Biochemist: One glutamate on a target helix meets an arginine, an asparagine and a valine from the nanobody. It belongs to a DUF433 domain-containing protein from unclassified Acidobacteriota.

The target sequence is MSQATTTVPLSTDEAGVLRVAGTRVSLDSVIYAFLEGATPEEIAQAFPTLDLAAIYSVLGYYLQNRAEVEQYLEQRKVEREELRKEIESRFNPQGLRERLLARKNI

The starting nanobody is QVQLVESGGALVQPGGSLRLSCAASGFDVSDYNMRWYRQAPGKEREWVAGMSSLGGLTSYEDSVKGRFTISRDDARNTVYLQMNSLKPEDTAVYYCNVVVDRSYWGQGTQVTVSS

Backbone model:
């Protein structure tokens, strides 16, 4: 039986982006750094606003809830793409805007 | 096929309460971020509340925080918005939203707060 995860130091914003509580660092950034091979200590160096204890807690949460966290990360990719499309639909001419968004936003 | 159907909107006096429902089909509400938006006449649609797919964490627009509560019932595949201490400025059509492969919206449910 999975434990509730509300004790992990995460918070969410209006876009549904989970961040390490008290910081602007996204869960995405921490998990992707970990999956690229960074140790918790290297993550703390890369994101100096993060407490090492919070990093270990987030990584422990990920390892206990891999399917849920990986679904979240995949949905985040889809949501970023949908946001990009919405921004494009609001601005004309379309060609110039697409080129600008591709250079500045991912 | 993804569908969202909002219900529960009504005419209510200031200070009153109302619970909106968003019945979902074509996906599990527990797997996706679920959001409530509202749109007052002549205004842009604005975000009201959200519930994360991960851990069920919730967030609220500042003007509704402490008065509105988003929740879900996974067995009924339904998301709720409990609205307390309603004010005239809460008058709007309320929509639920999900992003699966693209953004989906329900038809909306009208909430009118009038003295």
């Amino acid at each position: 039986m999975s434990q509730a995860t509300t004790t992990v130091p995460l918070s969410t914003d209006e876009a549904g982006v989970l961040r390490v509580a008290g910081t602007r660092v996204s869960l995405d950034s921490v998990i992707y750094a970990f999956l690229e091979g960074a140790t918790p200590e290297e993550i703390a160096q890369a994101f100096p606003t993060l407490d090492l204890a919070a990093i270990y807690s987030v990584l422990g949460y990920y390892l206990q809830n891999r399917a849920e966290v990986e679904q979240y990360l995949e949905q985040r990719k889809v949501e970023r793409e949908e946001l990009r499309k919405e921004i494009e639909s609001r601005f004309n001419p379309q060609g110039l805007r697409e080129r600008l968004l591709a250079r500045k936003n991912i | 096929q993804v569908q969202l159907v909002e219900s529960g909107g009504a005419l209510v006096q200031p200070g009153g309460s109302l619970r909106l429902s968003c019945a979902a089909s074509g996906f599990d509400v527990s797997d996706y971020n679920m959001r409530w938006y509202r749109q007052a006449p002549g205004k842009e649609r604005e975000w009201v509340a959200g519930m994360s797919s991960l851990g069920g964490l919730t967030s609220y627009e500042d003007s509704v925080k402490g008065r509105f509560t988003i929740s879900r019932d996974d067995a009924r595949n339904t998301v709720y918005l409990q609205m307390n201490s309603l004010k005239p400025e809460d008058t709007a059509v309320y929509y639920c939203n999900v992003v699966v492969d693209r953004s989906y919206w329900g038809q909306g449910t009208q909430v009118t707060v009038s003295s």

Structural biologist: That is Glu79, numbering each chain sequentially rather than by an antibody scheme. Every structure and outcome here is computed, and none is backed by experiment. Each mutant is compared with the parent, the best design so far.

Biochemist: What about nanobody Ser59 to Arg with Val99 to Ala?

Structural biologist: In CDR2, Ser59 touches target Thr12 and hydrogen-bonds to the Asp13 backbone. In CDR3, Val99 lies against target Glu79 and Glu82, its backbone bonded to Gln75. Predicted binding is greatly reduced. No reliable pose emerges, and either substitution could be responsible.

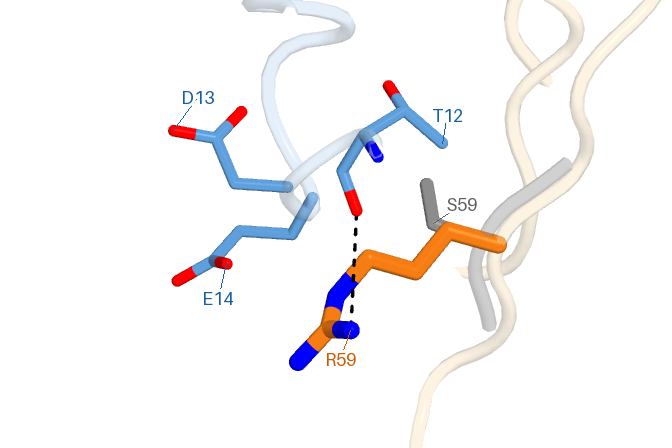
Ser59 to Arg beside Thr12, Asp13 and Glu14, with the old side chain gray, the new one orange and target residues blue. Throughout, dashed lines are the polar contacts of just the one model drawn; the text follows the consensus of the predictions, so the two can differ.

Biochemist: And Asp31 to Glu with Gly55 to Pro?

Structural biologist: The backbone of Asp31, in CDR1, bonds to target Gln71, while Gly55 in CDR2 grazes target Tyr61. The mutant comes out far behind in the prediction. Its placement is uncertain; proline may restrict the loop, but its effect isn't isolated.

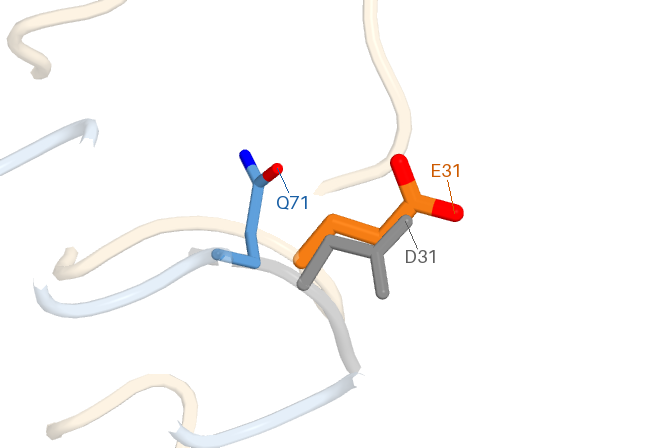
Asp31 to Glu near target Gln71.

Biochemist: Suppose the only substitution is Ser59 to Asn?

Structural biologist: That replaces the serine beside target Thr12 and Asp13. Predicted binding is essentially unchanged. Asparagine touches Thr12 and bonds to its backbone, apparently trading one hydrogen bond for another.

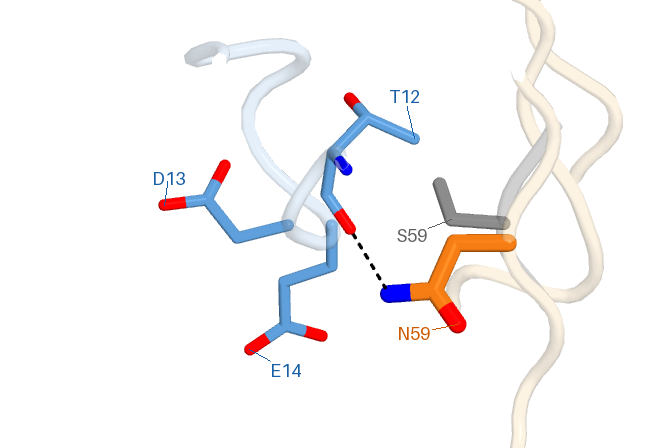
Ser59 to Asn beside target Thr12, Asp13 and Glu14.

Biochemist: How about Arg35 to Asn with Leu54 to Ile?

Structural biologist: Arg35, in CDR1, forms a salt bridge with target Glu79 and bonds to the Ala15 backbone. Leu54, in CDR2, nestles among target Leu18, Tyr61, Glu68, Val69 and Tyr72. The pair is predicted to impair binding. There is no dependable pose, though a short, neutral asparagine could not preserve the salt bridge.

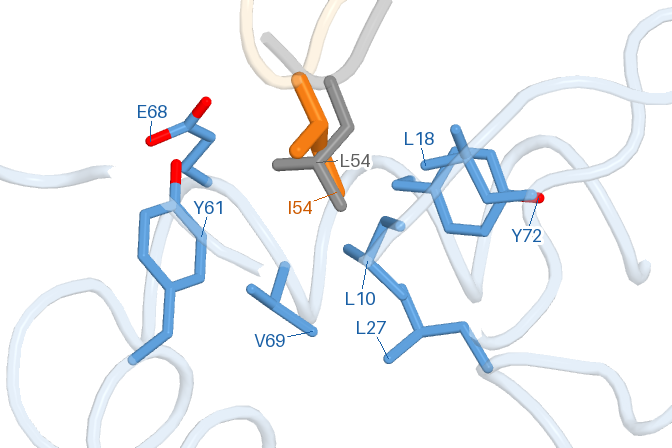
Leu54 to Ile among target Leu18, Tyr61, Glu68, Val69 and Tyr72.

Biochemist: What does Leu54 to Gly do alone?

Structural biologist: It removes the side chain from that largely hydrophobic pocket, and is expected to reduce affinity sharply. The complex can't be placed with confidence. Glycine presumably leaves the pocket empty and loosens the loop.

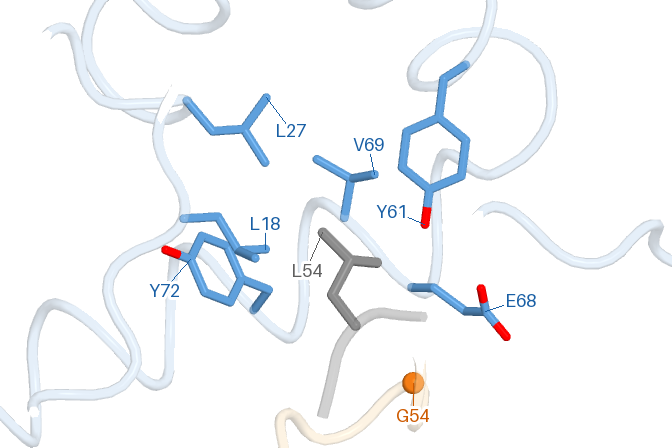
Leu54 to Gly, laid onto the parent's pose, near target Leu18, Tyr61 and Tyr72.

Biochemist: And Thr58 to Val?

Structural biologist: This CDR2 threonine only brushes target Thr12. The mutant comes out about level in the prediction. Valine is just as peripheral, suggesting the hydroxyl contributes little.

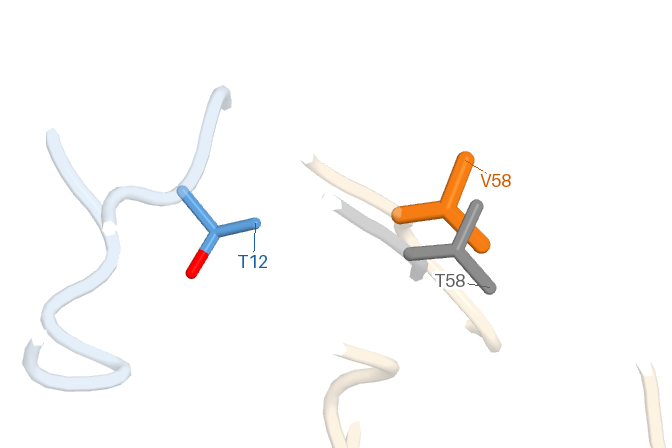
Thr58 to Val near target Thr12.

Biochemist: What if Arg35 to Ile accompanies Ser59 to Lys?

Structural biologist: Arg35 links target Glu79 and Ala15, and Ser59 holds the Asp13 backbone. Predicted binding falls steeply, with no trustworthy pose. Isoleucine cannot pair with a carboxylate, and lysine may be too long for its spot, but their effects can't be separated.

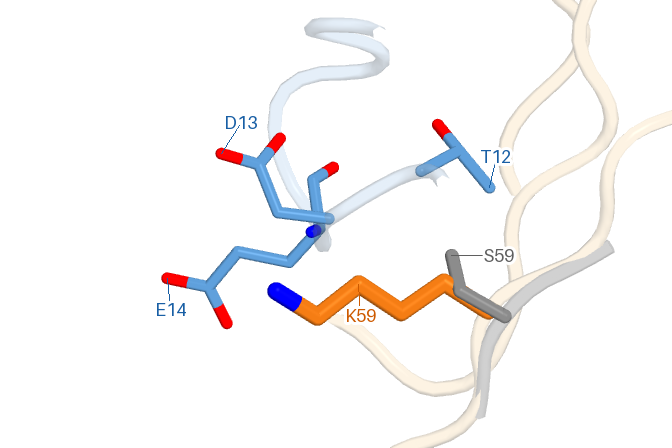
Ser59 to Lys, laid onto the parent's pose, beside target Thr12, Asp13 and Glu14.

Biochemist: How does Ser53 to His fare?

Structural biologist: Ser53, in CDR2, makes only glancing contact with target Tyr72. The substitution is expected to reduce affinity. Yet histidine rests against Tyr72 and bonds to the Glu68 backbone, while framework Trp47 gains a bond to the target's Glu14 backbone. The contacts don't explain the loss.

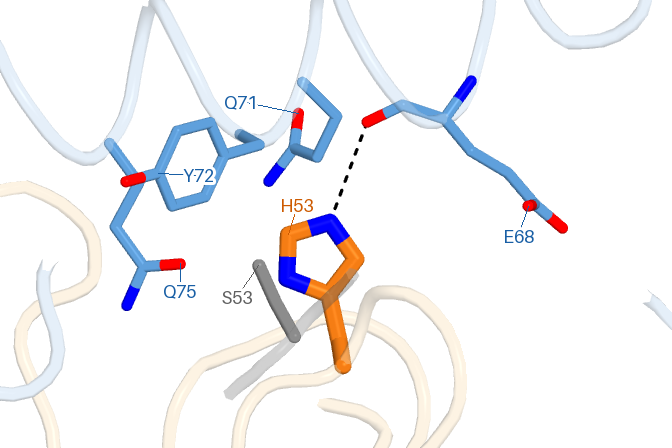
Ser53 to His near target Glu68, Gln71, Tyr72 and Gln75.

Biochemist: And Gly55 to Leu?

Structural biologist: The glycine scarcely reaches target Tyr61. This mutant is predicted to improve binding and becomes the parent. Leucine settles against target Val8, Leu10 and Tyr61, probably burying hydrophobic surface that glycine leaves open. Nanobody Arg35 adds a bond to the Glu14 backbone and Leu57 reaches Ser11, although Asp31 loses its bond to Gln71.

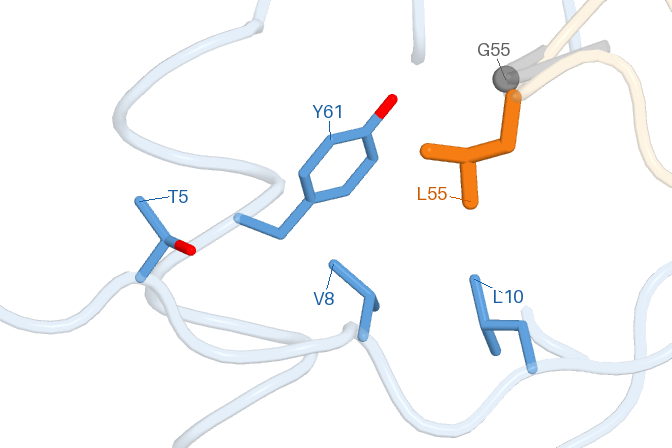
Gly55 to Leu near target Val8, Leu10 and Tyr61.

Biochemist: With Leu55 in place, what about Asp31 to Glu?

Structural biologist: Asp31 now just skims target Gln71. Predicted binding stays about the same. Glutamate is equally marginal, so either acid seems acceptable, and a new backbone bond from nanobody Ser103 to target Glu82 brings no evident benefit.

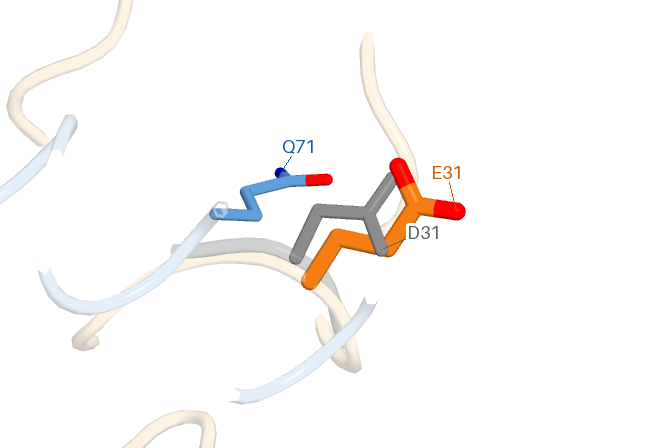
Asp31 to Glu beside target Gln71.

Biochemist: What happens with Leu55 to Phe and Leu57 to Phe?

Structural biologist: Leu55 covers target Val8, Leu10 and Tyr61, while its CDR2 neighbour Leu57 lies along Leu10, Ser11, Thr12 and Leu18. Together the substitutions are expected to reduce affinity greatly. No convincing pose results; two rigid rings may crowd this surface.

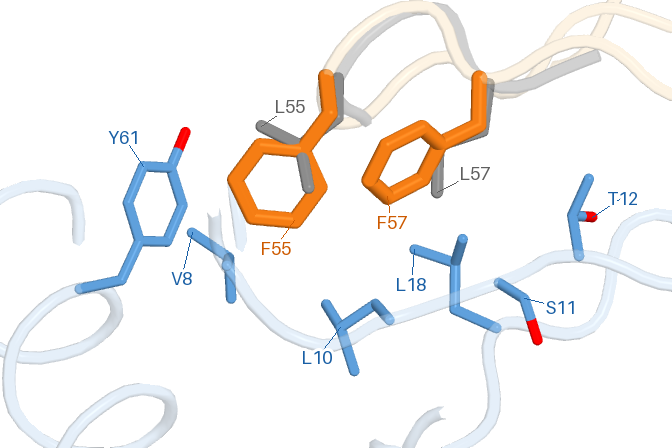
Leu55 to Phe and Leu57 to Phe near target Val8, Leu10, Thr12, Leu18 and Tyr61.

Biochemist: And Arg35 to Lys with Leu57 to Phe?

Structural biologist: Arg35 holds target Glu79 and the Glu14 and Ala15 backbones; Leu57 lines the target's strands. This mutant lands far behind in the prediction. Lysine keeps the salt bridge and the Ala15 bond but loses Glu14. Phenylalanine loses Ser11, and Leu55 slips off target Leu10. Arginine's broader hydrogen bonding, leucine's fit, or both may matter.

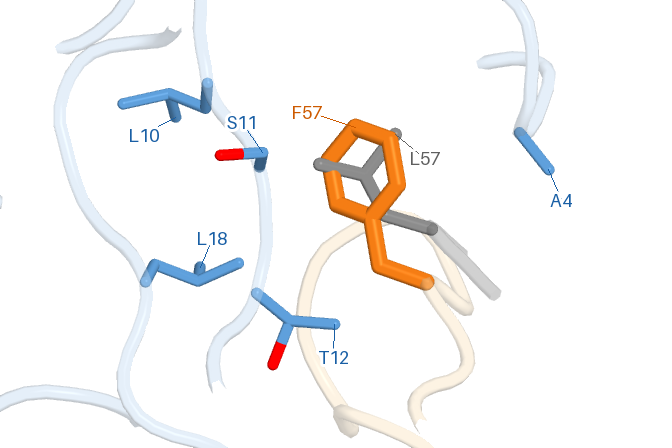
Leu57 to Phe near target Leu10, Ser11, Thr12 and Leu18.

Biochemist: How about Ser53 to Tyr with Leu57 to Gln?

Structural biologist: Ser53 grazes target Tyr72, and Leu57 covers Leu10 through Thr12 and Leu18. The combination is predicted to impair binding severely. Tyrosine meets Gln71, glutamine bonds to Thr12 and the Leu10 backbone, and Arg35 loses its Glu14 bond. The new polar contacts may not repay the lost hydrophobic packing, though tyrosine could also be at fault.

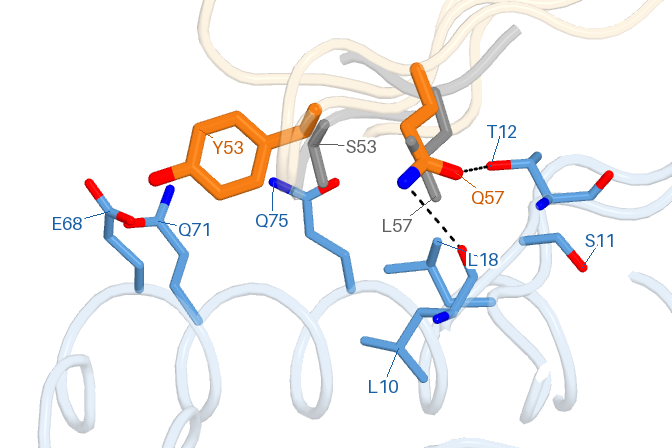
Leu57 to Gln and Ser53 to Tyr near target Leu10, Thr12, Leu18 and Gln71.

Biochemist: What about Ser53 to Gln with Leu54 to Ile?

Structural biologist: Ser53 sits at the fringe of target Tyr72, and Leu54 fills the adjoining pocket. Predicted binding is improved, and both substitutions pass into the parent. Glutamine lies against Tyr72 and Gln75, and isoleucine keeps the pocket contacts except Val69. Nanobody Ser52 reaches Thr12, and the Val100 and Ser103 backbones bond to Gln75 and Glu82, respectively, while Leu57 leaves Leu18. The loops may seat better, but neither substitution can take the credit alone.

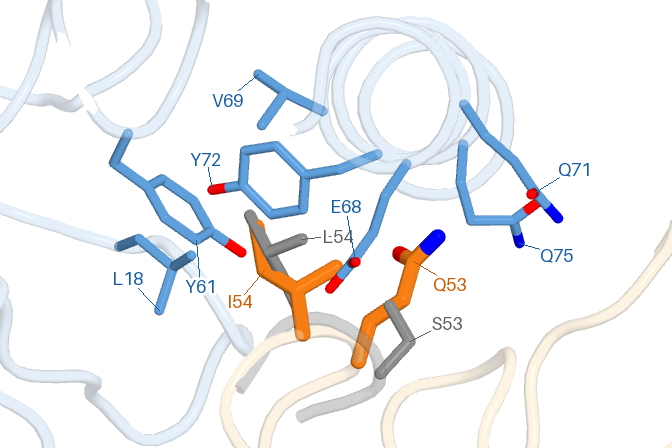
Leu54 to Ile and Ser53 to Gln near target Leu18, Tyr61, Tyr72 and Gln75.

Biochemist: And Tyr32 to Thr with Ser103 to Tyr?

Structural biologist: Tyr32 in CDR1 leans on target Gln75, and Ser103 in CDR3 makes that backbone bond to Glu82. The mutant comes out behind in the prediction. Threonine finds no lasting contact, and the new tyrosine touches Glu82 without the bond. Nanobody Asn33 loses its bond to Glu79 and Arg35 its bond to Glu14, suggesting CDR1 is less well seated.

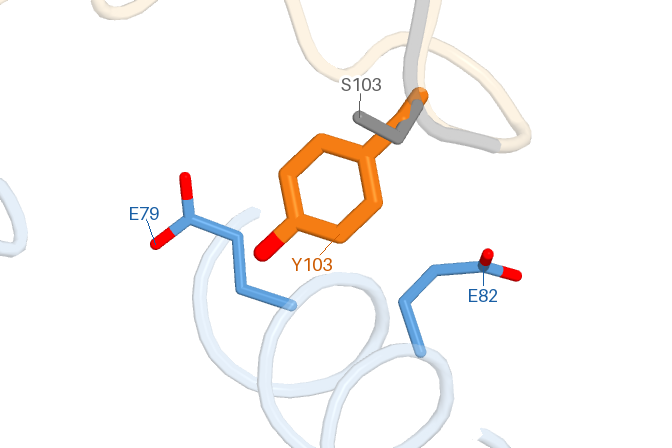
Ser103 to Tyr near target Glu79 and Glu82.

Biochemist: Suppose Arg35 to Met comes with Val99 to Arg?

Structural biologist: Both original residues meet target Glu79, Arg35 through charge and Val99 through packing. Predicted binding is much reduced, and the pose is unresolved. An arginine at 99 apparently can't stand in for the one at 35, and may itself fit poorly.

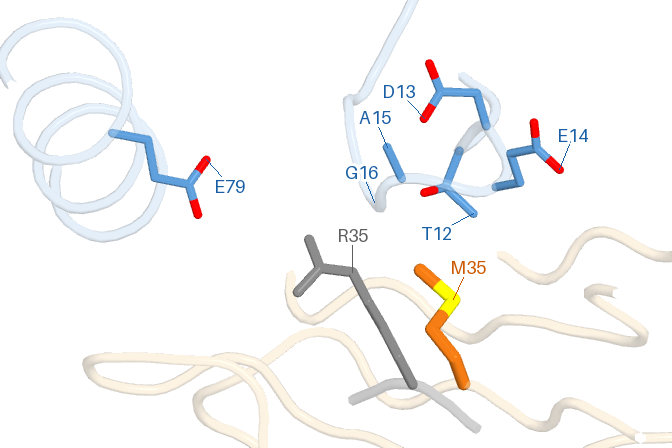
Arg35 to Met near target Glu14, Ala15 and Glu79.

Biochemist: And Arg35 to Asp by itself?

Structural biologist: That replaces the link between target Glu79 and the Glu14 and Ala15 backbones. A large loss of affinity is expected. No credible pose is found, probably because aspartate cannot donate those hydrogen bonds and repels Glu79.

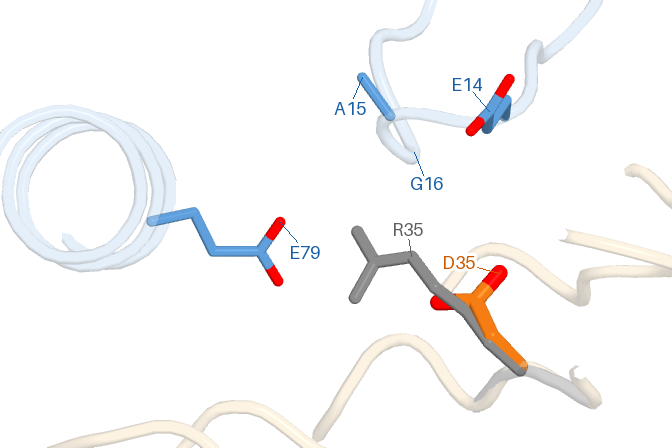
Arg35 to Asp, laid onto the parent's pose, near target Glu14, Ala15 and Glu79.

Biochemist: What about Leu57 to Ile with Val99 to Pro?

Structural biologist: Leu57 runs along target Leu10, Ser11 and Thr12; Val99 touches Glu79 and Glu82 and bonds to Gln75. The pair is predicted to impair binding greatly. The pose shifts, isoleucine trades Thr12 for Leu18, and proline has no stable contact. Asn33 loses its Glu79 bond and Arg35 its Ala15 bond. Proline's lack of a backbone NH may contribute, but it isn't tested alone.

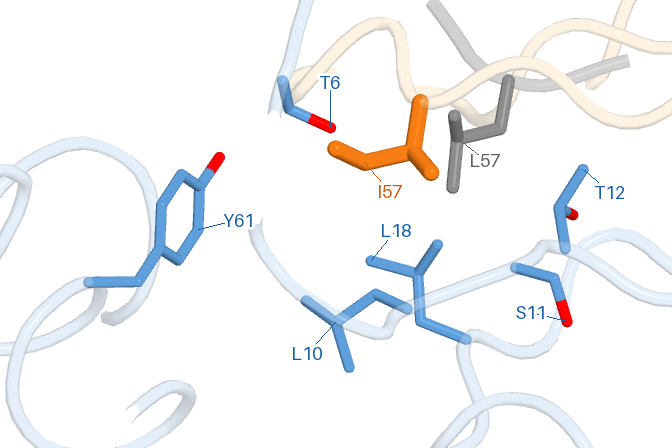
Leu57 to Ile near target Leu10, Ser11, Thr12 and Leu18.

Biochemist: So which design is best overall?

Structural biologist: The one carrying Ser53 to Gln, Leu54 to Ile and Gly55 to Leu. It comes out far ahead of the start in the prediction, with a confidently modelled interface, in which Leu55 retains Tyr61 as its target partner.

Its sequence is QVQLVESGGALVQPGGSLRLSCAASGFDVSDYNMRWYRQAPGKEREWVAGMSQILGLTSYEDSVKGRFTISRDDARNTVYLQMNSLKPEDTAVYYCNVVVDRSYWGQGTQVTVSS

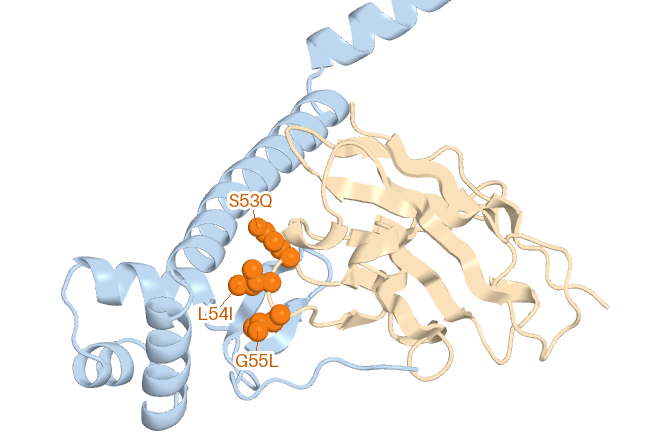
The final complex, target pale blue and nanobody pale orange, with side chains that differ from the start as orange spheres.

Biochemist: Then what does this target want from a binder?

Structural biologist: The predictions favor aliphatic side chains in CDR2: isoleucine or leucine at 54, in the pocket of target Leu18, Tyr61 and Tyr72, leucine at 55 against Tyr61, and leucine at 57 along the strand. Glutamine at 53 is favored alongside Ile54. They also favor arginine at 35, joining target Glu79 to the Glu14 and Ala15 backbones, with nanobody Tyr32, Asn33 and Val99 against the helix and a small polar residue at 59. Positions 31 and 58 tolerate the conservative substitutions tried.

They disfavor glycine at 54, an acid at 35 and histidine at 53. On the weaker evidence of paired substitutions, they also argue against other replacements for Arg35 or Val99, proline at 55, aromatic rings at 55 or 57, and long basic side chains at 59.